# Editing a minibinder against an IraD/Gp25-like protein

The target is an IraD/Gp25-like domain-containing protein from Oceanospirillum.

Target sequence: MKAGLLRRLNDDVLQGDIEALAALLALQLQDLLNVRAGSCLSNLELGLPAISPVQLQGDTVQSQRLAKVIQLQVSRFEPRLQQSEVVAEGDKQGVMLFTLKSFFEQRYERYQAKYQIRIDSDSRVAVLCTGLQSIGPAHR

Starting binder: MSLSEEISKIVLEILNALLLVIEKYMGLDEEPVIEFARAMRELMSSDPEGFEEIKRFKELLDQAESDEEKYKIYLEMKEFIEERLKELEEEQ

In silico complex, binder last:
Amino acid sequence: MKAGLLRRLNDDVLQGDIEALAALLALQLQDLLNVRAGSCLSNLELGLPAISPVQLQGDTVQSQRLAKVIQLQVSRFEPRLQQSEVVAEGDKQGVMLFTLKSFFEQRYERYQAKYQIRIDSDSRVAVLCTGLQSIGPAHR
Amino acid sequence: MSLSEEISKIVLEILNALLLVIEKYMGLDEEPVIEFARAMRELMSSDPEGFEEIKRFKELLDQAESDEEKYKIYLEMKEFIEERLKELEEEQ
Repeated sequence: MKAGLLRRLNDDVLQGDIEALAALLALQLQDLLNVRAGSCLSNLELGLPAISPVQLQGDTVQSQRLAKVIQLQVSRFEPRLQQSEVVAEGDKQGVMLFTLKSFFEQRYERYQAKYQIRIDSDSRVAVLCTGLQSIGPAHR
Repeated sequence: MSLSEEISKIVLEILNALLLVIEKYMGLDEEPVIEFARAMRELMSSDPEGFEEIKRFKELLDQAESDEEKYKIYLEMKEFIEERLKELEEEQ
């Protein structure tokens, strides 16, 4: 086995760590965003209001307000995600779509992660990691 | 799309399909998920036959109709990866 091949295998293992962490964060965000506001008595600031996509259909202002609420929930309750920005992508067939862009640091590297946030007609939230990119070394 | 980017997409898609099922049946601990992703990526990078088999497992996951089915596929996939990586190590 040549040294170059062994080094490439080690780099691939480290990339697997980052992929796993990005996907685990999506699931944690999904759990976070499925909490109804006021349902956790030990933390009354946690959770989204009950929201129906039908109630918000075609209402750009309310969709943008919801994007801001999601952004604040992520920023407050998922500290591993830095500089989170959430944009409403509109609704489609009674499903609201949002894009979350955020950064996290792992092992002195900085990554940009993208998540799709979907809220269906039953107000259930799904979060999937849809993009992951290294953007260089983390500073100190 | 590079091979590393293709592997990354497949790993993320598999994890997206499995994490809720893993949480349901085993609880969610980060280390086992990280170890699974590491092993999957290592096999896909080092063994073309392993890469094709991981893609076949992904197709099975896409067709699965229940969480129980997905969990069984996860267990089979994990065992396959571990055994295949052990075989590759012994060949070297």

All structures and effects on binding here are computed predictions, not measurements.

## Trial 1: L20→A/R41→E/Q92→H

These edits are predicted to be very damaging, and the variant has no reliable pose. In the starting binder, L20 rests on target L27, Q92 on target M1, and R41 forms salt bridges with target D12 and E19. Glutamate would likely repel those acids, though the other edits may contribute. The starting design remains the running best.

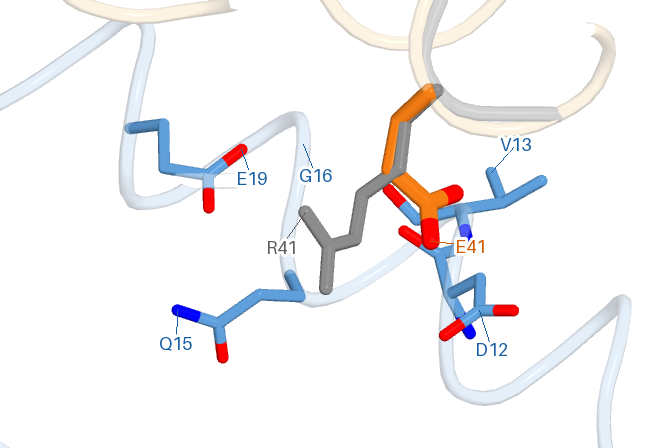
R41→E overlaid on the earlier pose near target D12 and E19, with the old side chain gray, the new one orange and target residues blue. Here and below, any dashes link polar atoms that lie close in one sampled model; the text follows the consensus of the predictions, so the two can differ.

## Trial 2: N16→F/R38→Q/Q92→W

Computed binding goes down sharply, and the binder's placement becomes uncertain. Binder N16 hydrogen-bonds to the backbone of target C129, which phenylalanine's side chain cannot do. Glutamine lacks the charge that pairs binder R38 with target D17. Either loss could matter, as could tryptophan at the binder's tip.

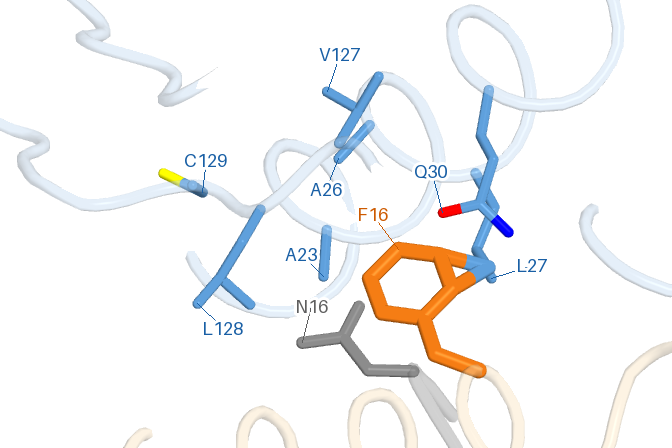
N16→F beside target V127, L128 and C129.

## Trial 3: L19→M/R41→L

Predicted affinity decreases steeply, with no dependable pose. Methionine preserves the hydrophobic character of binder L19, which lies against target A23 and L24. Leucine at binder position 41 cannot form salt bridges with target D12 and E19, making it the likelier culprit.

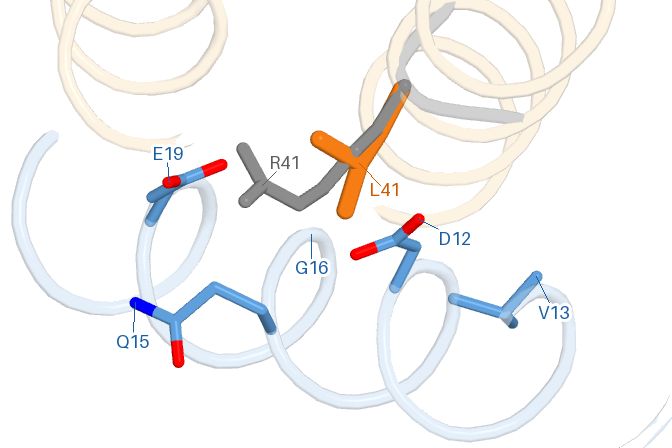
R41→L overlaid on the earlier pose near target D12, Q15 and E19.

## Trial 4: L20→P/E23→R/E30→V

This combination is predicted to be highly advantageous and becomes the running best. Binder E23 sat near the like-charged target D31; arginine forms a salt bridge there and also leans on target L27. Binder V30 keeps the contact with target L24 but gives up glutamate's salt bridge to target R80. Binder P20 has no steady contact, and proline usually strains a helix. Turning repulsion into attraction plausibly explains the gain, but no edit is tested alone.

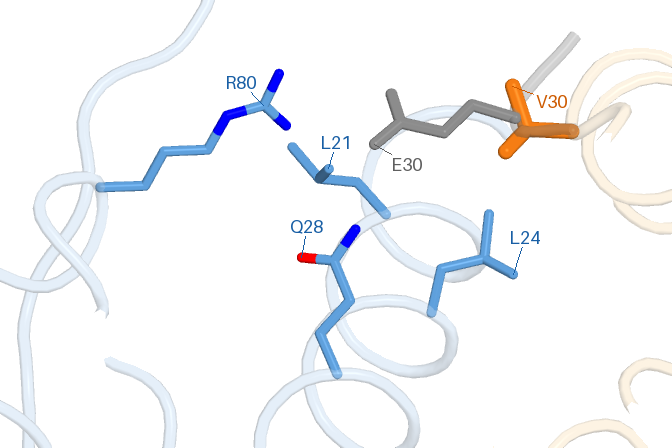
E30→V near target L24 and R80.

## Trial 5: L12→F/A37→R

The pair is predicted to be very harmful, leaving the binding mode unresolved. In the running best, binder L12 nestles against target E19 and C129, while binder A37, on the second helix, meets target G16. Both replacements are larger and may crowd these close contacts.

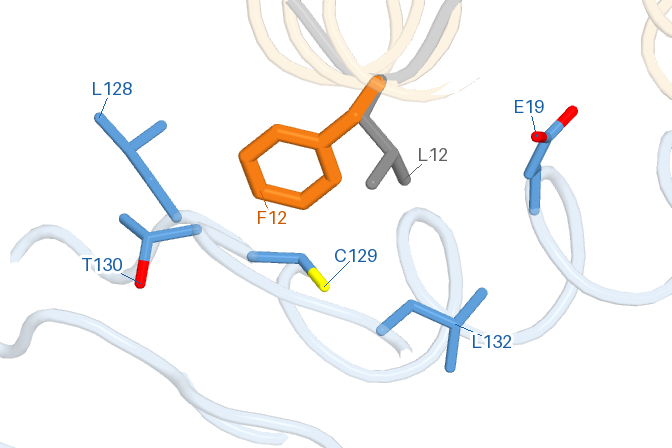
L12→F overlaid on the earlier pose near target E19 and C129.

## Trial 6: L15→F/R41→S

Computed binding goes down heavily, and no convincing pose emerges. An aromatic ring may fit poorly where binder L15 touches target A23. Serine is short and neutral, so it cannot reproduce the salt bridges from binder R41 to target D12 and E19.

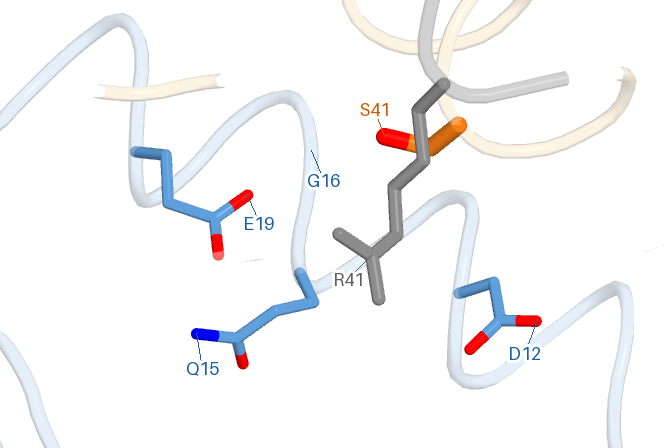
R41→S facing target D12, Q15, G16 and E19.

## Trial 7: V11→I/L15→G/A37→P

A large decrease in affinity is predicted, without a trustworthy pose. Isoleucine is a mild change for binder V11, which touches target E19. Glycine removes the side chain that meets target A23, and proline replaces the alanine against target G16. Both tend to destabilize helices, so the binder's fold may suffer too.

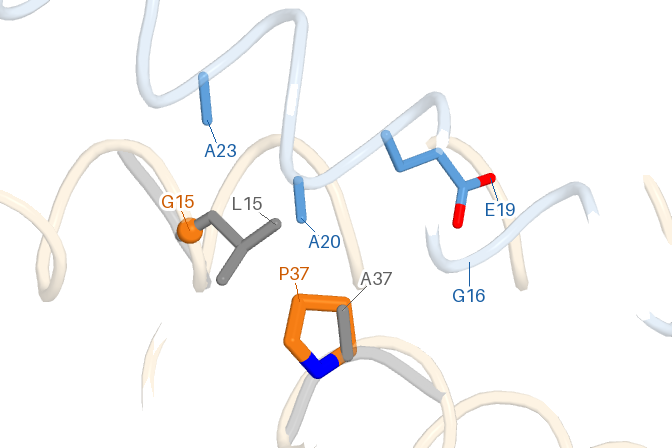
A37→P and L15→G overlaid on the earlier pose near target G16, A20 and A23.

## Trial 8: L19→Y/I22→Y

The tyrosines are predicted to be harmful. Binder L19 and I22 only graze the target in the running best. Binder Y19 now rests on target A23 and L27 and hydrogen-bonds to the backbone of that alanine, while binder Y22 finds no lasting partner. The contacts do not explain the decline, and the trial 4 design stays ahead.

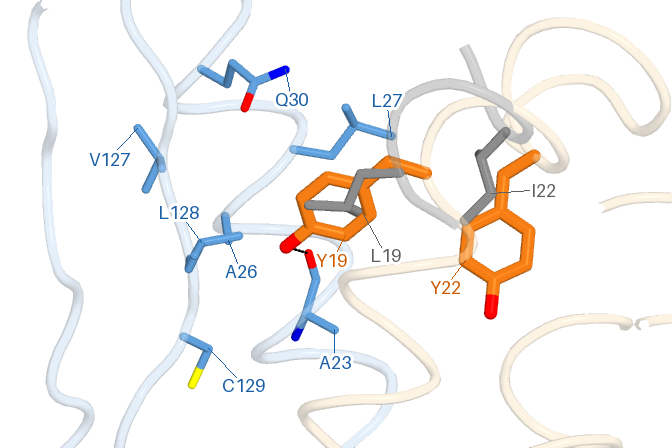
L19→Y and I22→Y near target A23, A26 and L27.

## Trial 9: M1→S/V11→I/S45→K

Predicted affinity increases, giving a new running best. Binder position 1 makes no steady contact before or after, and I11 touches target E19 as valine did. Binder S45 had no stable partner, whereas lysine reaches target D12 and forms a salt bridge. The pose also shifts, bringing binder L19 and L28 against target L24, so the benefit may have several sources.

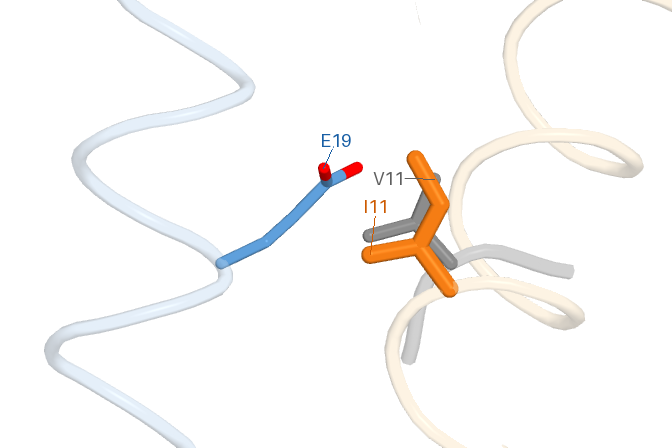
V11→I beside target E19.

## Trial 10: L12→M/N16→F/P20→L

These edits are predicted to be severely damaging, and the pose is in doubt. Methionine alters the side chain that lies against target E19 and C129, while leucine replaces a proline that only brushes target L27. As in trial 2, binder F16 cannot supply asparagine's hydrogen bond to the target C129 backbone, a possible common cause.

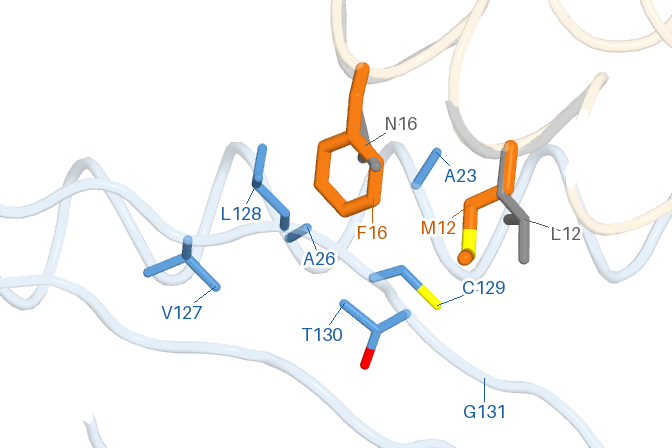
L12→M and N16→F overlaid on the earlier pose near target L128 and C129.

## Trial 11: S8→E/L15→A/R23→Q

Computed binding goes far down, with no credible placement of the binder. Binder S8 hydrogen-bonds to target E19, which glutamate would probably repel. Alanine offers less surface than binder L15 to target E19 and A23, and glutamine cannot keep the salt bridge from binder R23 to target D31.

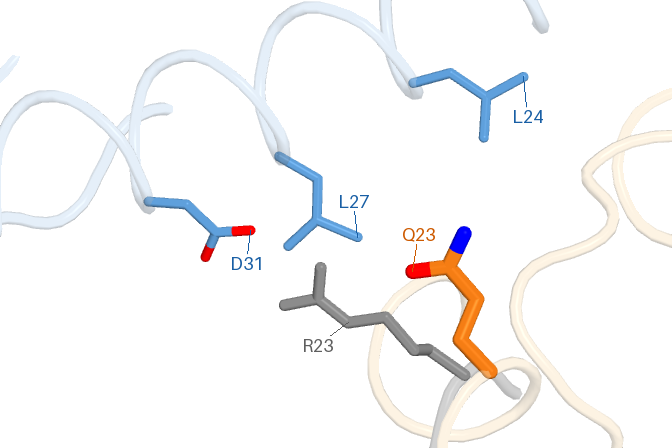
R23→Q overlaid on the earlier pose near target L27 and D31.

## Trial 12: N16→Y/R38→Q

Predicted affinity decreases greatly, and no pose is well supported. Tyrosine puts a bulky ring where binder N16 fits against target L128 and C129. Glutamine would ease the repulsion between binder R38 and target R107, but forfeit the salt bridge to target D17. The same positions change in trial 2, so their effects remain entangled.

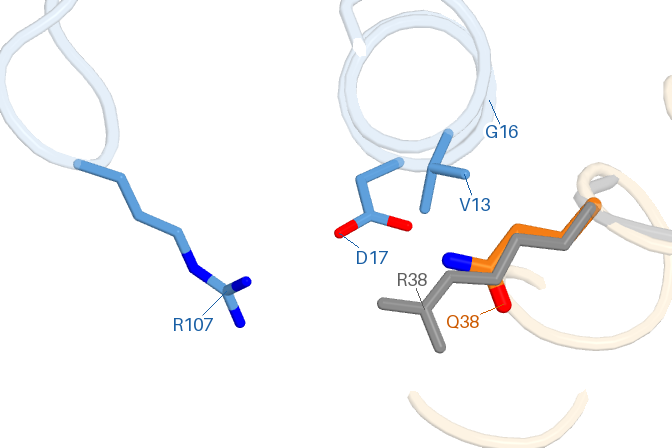
R38→Q overlaid on the earlier pose near target D17 and R107.

## Trial 13: S8→V/L19→W

This pair is predicted to be strongly harmful, leaving the docking uncertain. Valine lacks the hydroxyl that links binder S8 to target E19. Tryptophan may be too large where binder L19 meets target A23 and L24, consistent with the decline when tyrosine is there.

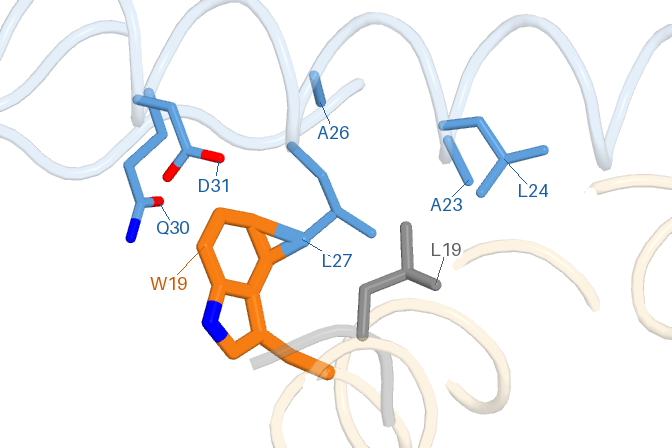
L19→W near target A23, L24 and L27.

## Trial 14: S8→T/K45→H

These edits are predicted to be helpful and join the running best. Binder T8 retains a hydroxyl and the hydrogen bond to target E19. Binder H45 stays against target D12, trading lysine's salt bridge for a hydrogen bond. Elsewhere, binder L12 gains contact with target G131, and binder A37 with target A20. A snugger overall fit may explain the improvement.

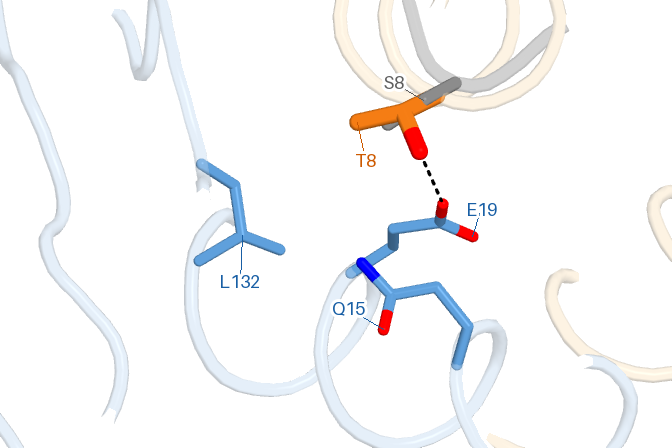
S8→T near target Q15, E19 and L132.

## Trial 15: L12→S/R23→Y/I34→F

Computed binding goes down a long way. Binder L12 lay against target E19, C129 and G131, but serine only skims target C129. Binder Y23 touches target L24 and L27 but loses the salt bridge to target D31. Binder F34 adds target L21 to isoleucine's contacts with target D17 and A20. The pose shifts, and binder L28 and V33 leave target L24. The new contacts apparently cannot offset the losses.

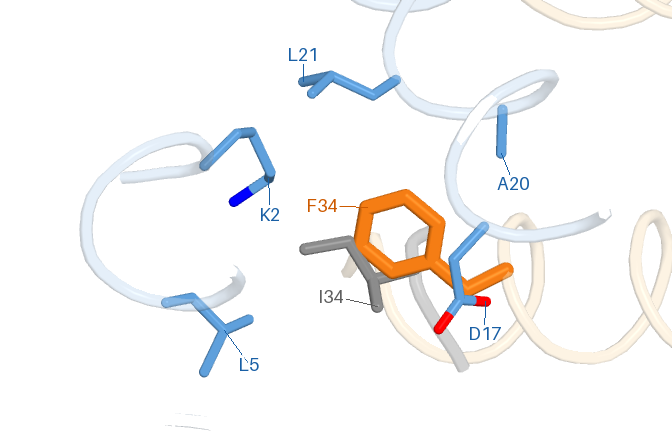
I34→F near target D17, A20 and L21.

## Trial 16: L12→A/L15→F/I34→H

The set is predicted to be highly damaging and yields no reliable pose. Alanine shortens binder L12's reach toward target C129 and G131, and phenylalanine again adds bulk opposite target A23. Histidine puts a polar ring where binder I34 covers target D17 and A20. Any of these could spoil the fit.

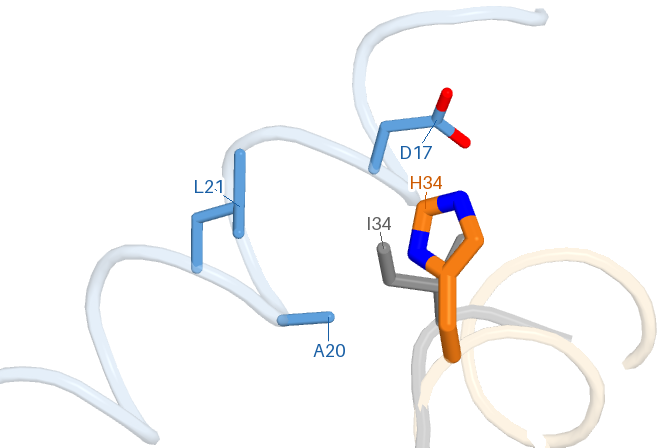
I34→H overlaid on the earlier pose near target D17, A20 and L21.

## The resulting design

The overall best comes from trial 14 and carries M1→S/S8→T/V11→I/L20→P/E23→R/E30→V/S45→H. Its interface is modelled with confidence, and its predicted binding is far better than the starting design's.

Final binder: SSLSEEITKIILEILNALLPVIRKYMGLDVEPVIEFARAMRELMHSDPEGFEEIKRFKELLDQAESDEEKYKIYLEMKEFIEERLKELEEEQ

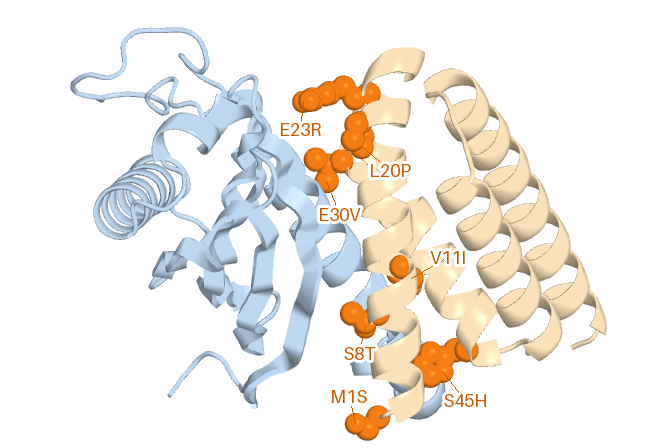
The final complex, with the target pale blue, the binder pale orange and side chains that differ from the start as orange spheres.

## What this target wants

The predictions favor two binder helices with a compact hydrophobic face. Binder L15, L19, V30, V33, I34 and A37, with L28 in the loop, cover the helical surface around target A20, A23 and L24. Along the target strand, they favor leucine at binder position 12 and asparagine at 16, which bonds to the target C129 backbone.

The target's acids call for complementary partners: binder R23 for target D31, binder R38 for target D17, and binder R41 for target D12 and E19. The predictions also favor a small hydroxyl side chain at binder position 8 for target E19, and histidine or lysine at 45 for target D12.

Because every trial combines edits, advice on single positions is an inference. The predictions argue against acids facing the target's acids, removing those arginines, shrinking binder L12 or L15, and placing aromatic rings at binder positions 12, 15, 16, 19 or 34.